Engineer: The target is an HNH domain-containing protein from Peptoniphilus: MKERAECEICGRYDYLEEHHLIPGIANRKLSDKYKLRINVCRACHNKIHNEKELMNWSKKRGQKLFERKHSREEFIKVFGMSYL

The starting antibody Fv, numbered sequentially along each chain, is: VH: QVQLVQSGAEVKKPGASVKVSCKASGYSSLIISINWVRQATGQGLEWMGWIVPLFGLAGYAQKFQGRVTMTRNTSISTAYMELSSLRSEDTAVYYCARGNEERGHHSYAYWGQGTTVTVSS VL: QSVLTQPPSVSAAPGQKVTISCSGSSSLIGANDVSWYQQLPGTAPKLLIYDNNKRPSGIPDRFSGSKSGTSATLGITGLQTGDEADYYCGTFDRSGGGSTVFGGGTKLTVL

Analyst: Every structure and effect discussed here comes from a computational prediction of the interface, not from measurement.

Engineer: Does heavy L57F cost us anything in binding?

Analyst: Yes, predicted binding drops. Heavy Leu57 in CDR-H2 rests against the target's helical Ala43, Cys44 and Lys47. Phenylalanine yields no reliable pose, so crowding by the larger ring is only a guess.

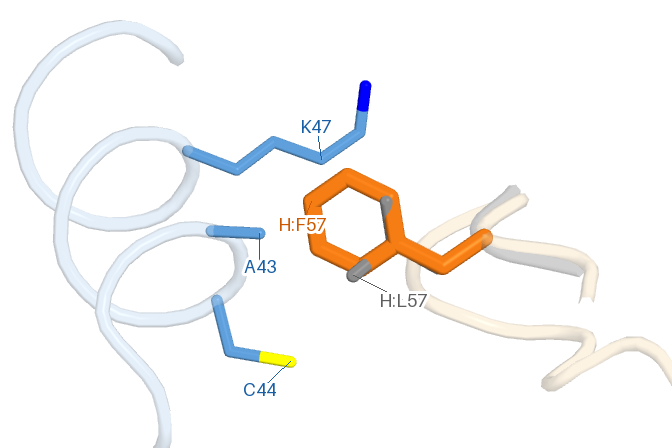
Heavy L57F beside target Ala43, Cys44 and Lys47, with the old side chain gray, the new one orange and target residues blue. The close-ups each come from a single predicted structure, whose polar contacts are dashed; the text goes by what most predictions agree on, which may be fewer bonds.

Engineer: Categorise heavy I31D: affinity-enhancing, affinity-reducing or affinity-neutral.

Analyst: Affinity-enhancing in the prediction, and it becomes the current lead. Heavy Ile31 in CDR-H1 lies against target Trp57. Aspartate keeps that contact and adds a salt bridge to target Arg61. That charge pairing probably outweighs the light chain's lost backbone hydrogen bonds to target Arg4.

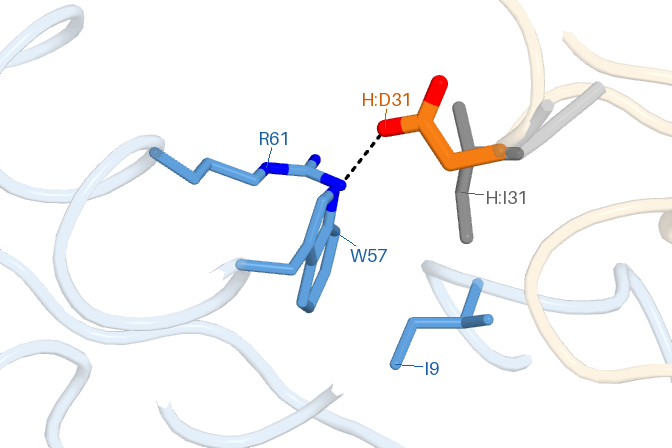
Heavy I31D with target Ile9, Trp57 and Arg61.

Engineer: Is the light R94L mutant going to bind worse?

Analyst: Yes, it is predicted to be far worse. Light Arg94 in CDR-L3 leans on target Tyr13 and hydrogen-bonds to it. Leucine's side chain cannot make that bond, which may matter, but the mutant's placement is too uncertain to tell.

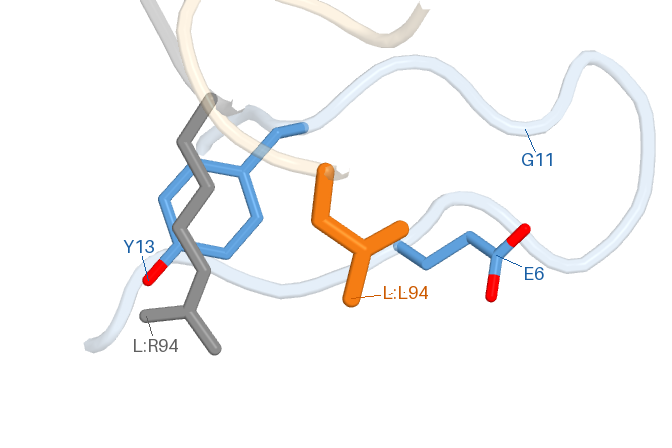
Light R94L with target Glu6, Gly11 and Tyr13.

Engineer: Does heavy H105D cost us any binding?

Analyst: Yes, computed binding falls. Heavy His105 in CDR-H3 sits against target Cys10 and Gly11. Aspartate gives no dependable pose; perhaps a negative charge is unwelcome by a target loop that carries Glu8.

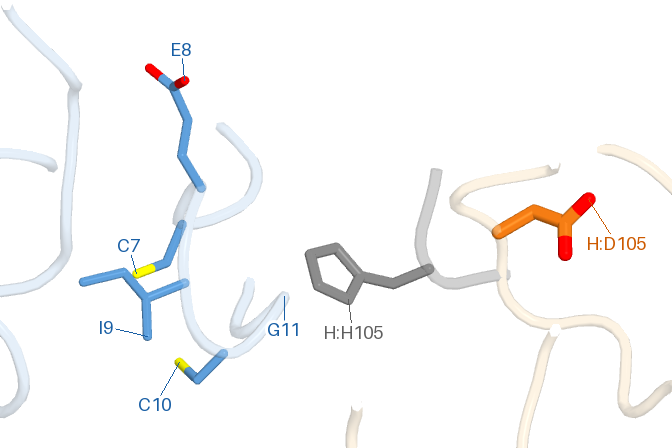
Heavy H105D with target Cys7 through Gly11.

Engineer: How would you categorise heavy H105N?

Analyst: Affinity-enhancing as modelled, so it joins heavy I31D in the current lead. Where histidine presses on target Cys10 and Gly11, asparagine only grazes them, along with Cys7 and Ile9. Heavy Leu54 also gains contact with target Glu53. A small neutral residue may fit this loop more easily, though the contacts don't clearly explain the gain.

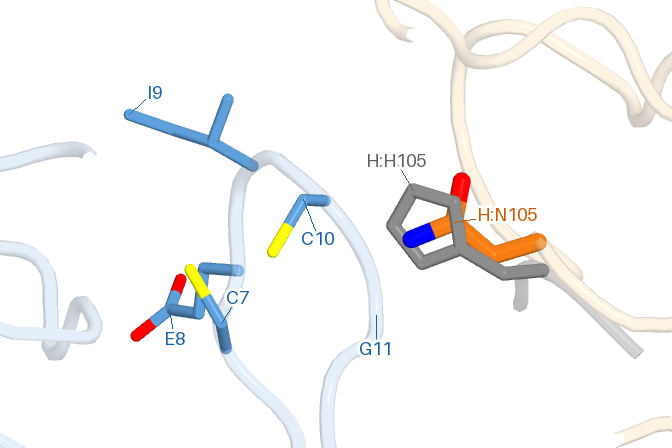
Heavy H105N with target Cys7 through Gly11.

Engineer: Will the light G98N mutant bind worse?

Analyst: Yes, much worse by prediction. Light Gly98 in CDR-L3 just brushes target Tyr13, and the asparagine mutant cannot be placed with confidence. The loop may need glycine's small size or backbone freedom.

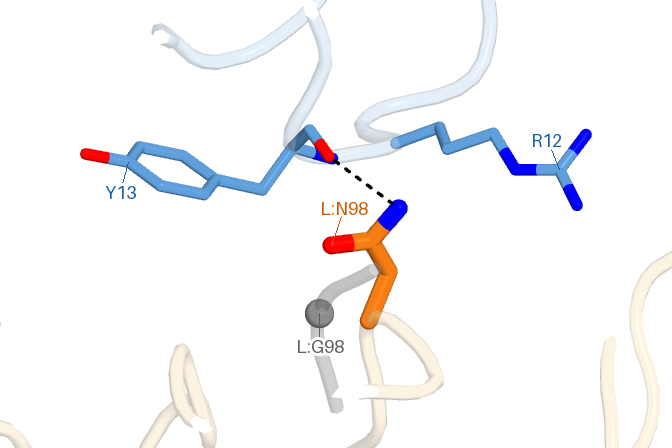
Light G98N with target Arg12 and Tyr13.

Engineer: Is there a binding cost to heavy F55Y?

Analyst: Yes, a large predicted one. Heavy Phe55 in CDR-H2 nestles among target Ile9, Cys44, Lys47, Ile48, Leu54 and Trp57, and its backbone hydrogen-bonds to that lysine. Tyrosine leaves no trustworthy pose. Its hydroxyl plausibly fits poorly in this mostly nonpolar pocket.

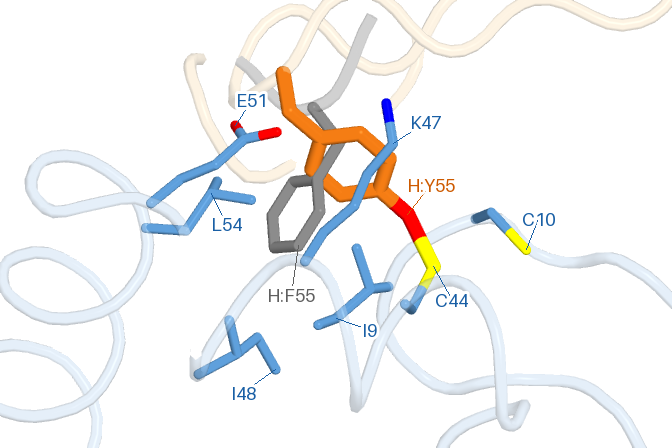
Heavy F55Y with target Ile9, Cys44, Lys47, Ile48 and Leu54.

Engineer: Categorise heavy D31T for affinity.

Analyst: Affinity-reducing, as computed. In the current lead, heavy Asp31 hydrogen-bonds to target Trp57 and pairs with target Arg61. Threonine still touches the tryptophan but makes neither polar interaction, suggesting that the carboxylate is what this position gains from.

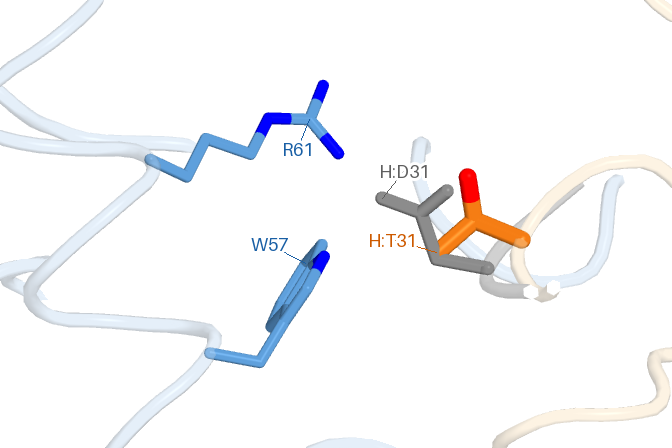
Heavy D31T with target Trp57 and Arg61.

Engineer: Is light F92V going to weaken binding?

Analyst: Yes, weaker binding is expected. Light Phe92 in CDR-L3 spans the target's strand residues Glu6 and Tyr13, whereas valine reaches only Tyr13. Hydrogen bonds from heavy His106 to target Glu6 and from light Arg94 to target Tyr13 also disappear. The broad ring seems to steady this patch.

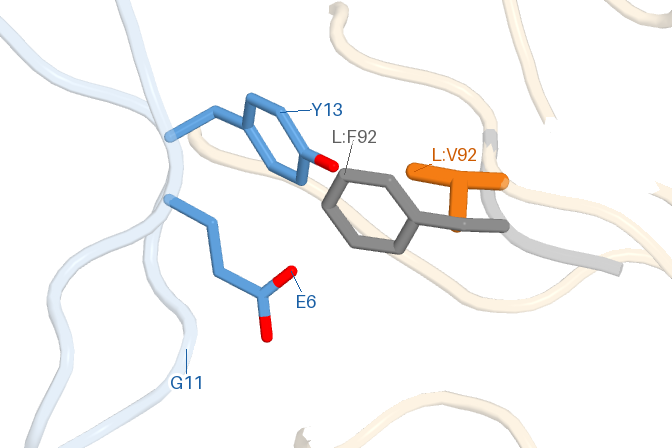
Light F92V with target Glu6, Gly11 and Tyr13.

Engineer: Does heavy G104R cost us anything?

Analyst: No, it gains a great deal of predicted binding and enters the current lead. Heavy Gly104 in CDR-H3 has no consistent target contact. Arginine sits near target Arg61, which alone should be repulsive. However, heavy Glu101 now forms salt bridges with target Arg61 and Arg68, while heavy Asp31 loses its bridge and heavy His106 its hydrogen bond to target Glu6. The benefit may be indirect, through how the loop presents heavy Glu101.

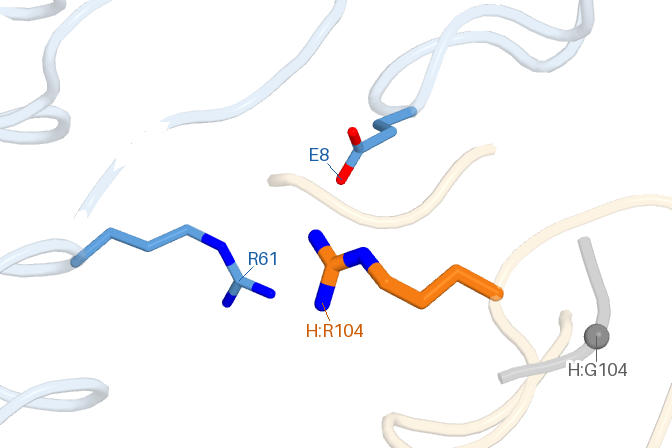
Heavy G104R with target Glu8 and Arg61.

Engineer: Which affinity category fits light R94D?

Analyst: Affinity-reducing, by prediction. In the current lead, light Arg94 lies against target Tyr13 without a hydrogen bond, and aspartate does the same. The contacts don't explain the loss.

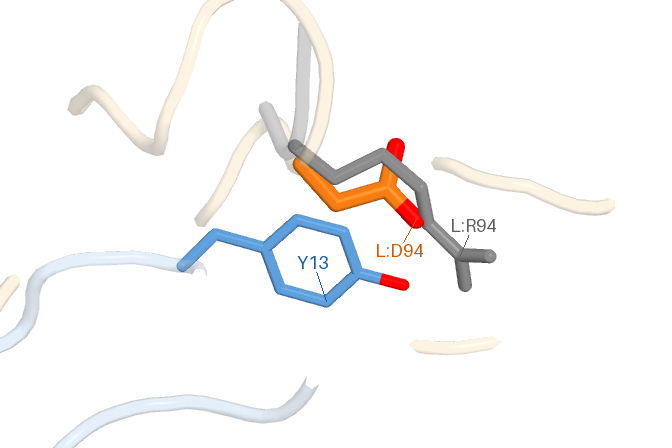
Light R94D with target Tyr13.

Engineer: Is light R94L going to bind worse when made in the current lead?

Analyst: Yes, modelled binding is worse, though the drop is smaller than in the earlier background. Leucine keeps arginine's contact with target Tyr13, and heavy Asp31 regains its bridge to target Arg61. Arginine is again preferred, for no reason visible in the contacts.

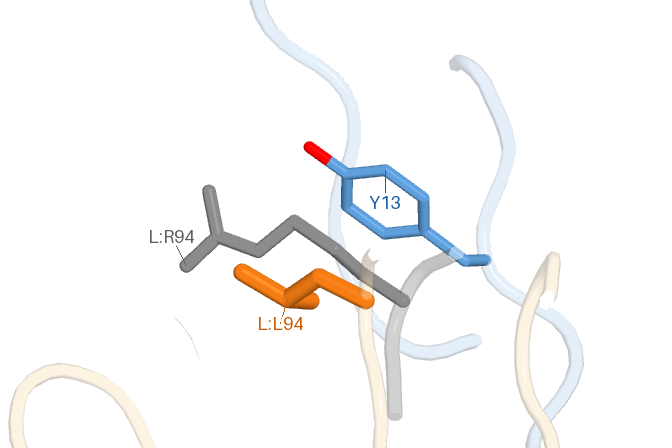
Light R94L with target Tyr13.

Engineer: Do we lose binding with light G97K?

Analyst: No, predicted binding holds about level, and the current lead keeps glycine. Either residue at this CDR-L3 position makes a backbone-to-backbone hydrogen bond with target Tyr13. Lysine adds a salt bridge to target Asp14, while heavy His106 loses its packing against target Glu6, so gains and losses may cancel.

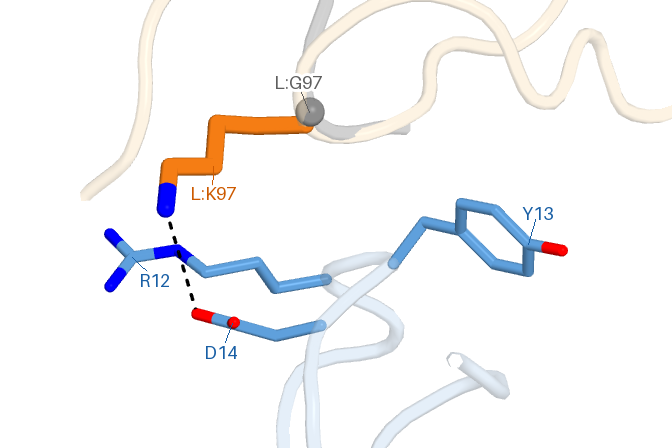
Light G97K with target Arg12, Tyr13 and Asp14.

Engineer: Categorise heavy R104Y: enhancing, reducing or neutral.

Analyst: Affinity-reducing in the model. Tyrosine removes the like charge near target Arg61 but finds no stable contact, and heavy Glu101 loses its bridges to target Arg61 and Arg68. That supports the idea that heavy Arg104 helps position the glutamate, and that bulk alone is not enough.

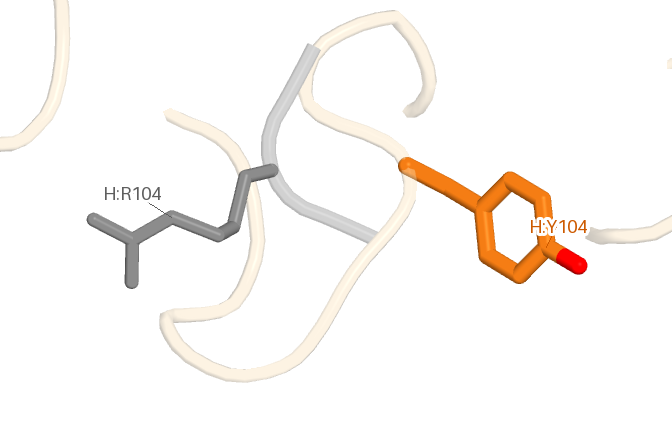
Heavy R104Y, with the old binder laid onto the new pose and no target residue close enough to draw.

Engineer: Will the heavy L57D mutant bind the target worse?

Analyst: Yes, it is expected to. Aspartate forms a salt bridge with target Lys47 but gives up leucine's contacts with target Ala43 and Cys44. Taken with the phenylalanine mutant, this suggests that a medium-sized aliphatic side chain suits the helix better than a charge or a ring.

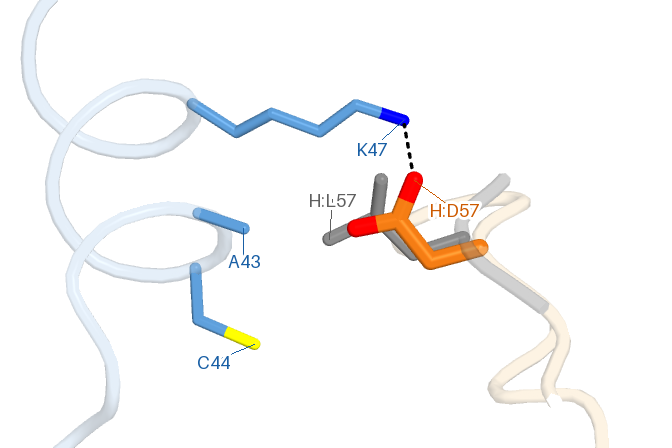
Heavy L57D with target Ala43, Cys44 and Lys47.

Engineer: Does heavy F55E carry a cost in binding?

Analyst: Yes, predicted binding falls sharply, and no credible pose emerges. Replacing the ring with glutamate would put a charge among target Ile9, Ile48 and Leu54, where shedding its water is probably expensive.

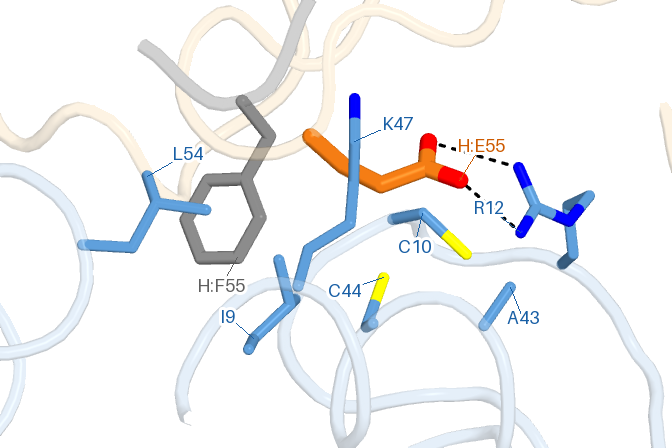
Heavy F55E with target Ile9, Cys44, Lys47 and Leu54.

Engineer: Where does heavy F55V fall: enhancing, reducing or neutral?

Analyst: Strongly affinity-reducing, as computed. Valine retains contact with target Ile9, Cys44 and Lys47, including the backbone hydrogen bond, but cannot reach Ile48, Leu54 or Trp57. Heavy Glu101 also loses its salt bridges. Apparently the side chain must fill the pocket as well as be nonpolar.

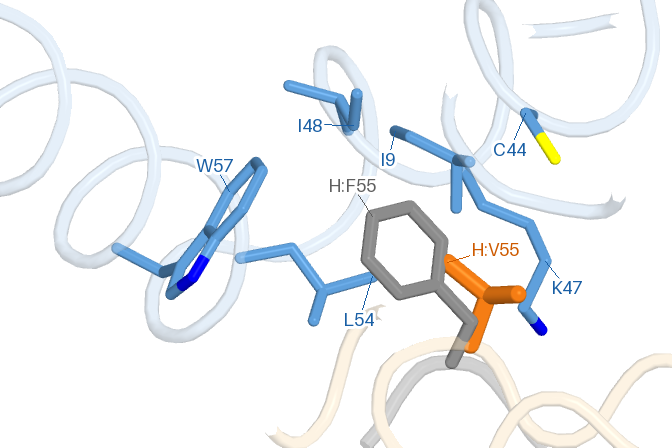
Heavy F55V with target Ile9, Cys44, Lys47, Ile48, Leu54 and Trp57.

Engineer: Which design ranks best overall?

Analyst: Heavy I31D+H105N+G104R, with the light chain unchanged. It is predicted to bind far better than the start, with a confidently modelled interface: VH: QVQLVQSGAEVKKPGASVKVSCKASGYSSLDISINWVRQATGQGLEWMGWIVPLFGLAGYAQKFQGRVTMTRNTSISTAYMELSSLRSEDTAVYYCARGNEERRNHSYAYWGQGTTVTVSS VL: QSVLTQPPSVSAAPGQKVTISCSGSSSLIGANDVSWYQQLPGTAPKLLIYDNNKRPSGIPDRFSGSKSGTSATLGITGLQTGDEADYYCGTFDRSGGGSTVFGGGTKLTVL

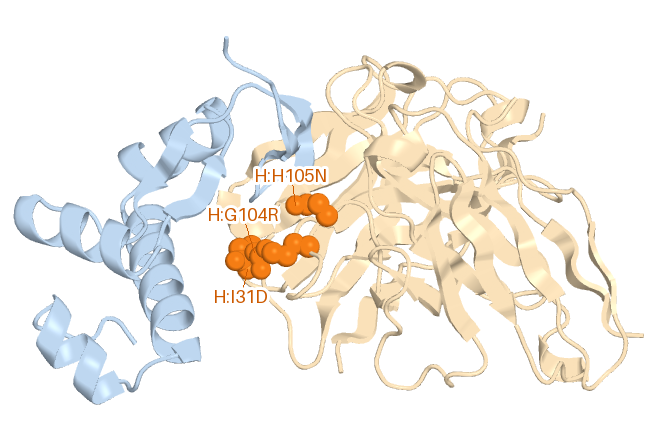
The whole final complex, with the target pale blue, the binder pale orange and side chains that differ from the start as orange spheres.

Engineer: What does this target want from a binder?

Analyst: The predictions favor a closely fitted nonpolar core, with heavy Phe55 in the pocket between target Ile9 and the helical residues, and heavy Leu57 against target Ala43, Cys44 and Lys47. Beside it, they favor acidic side chains: heavy Asp31 at target Trp57, and heavy Glu101 at target Arg61 and Arg68, apparently helped by heavy Arg104. Small, neutral heavy Asn105 suits the region around target Gly11. Around target Tyr13, they favor aromatic light Phe92, light Arg94, a backbone hydrogen bond from light position 97, and glycine at light 98.

They disfavor a hydroxyl, an acid or a short side chain at heavy 55, a ring or an acid at heavy 57, an acid at heavy 105, and leucine or aspartate at light 94. An added salt bridge does not guarantee better predicted binding, especially when nonpolar contact is given up for it.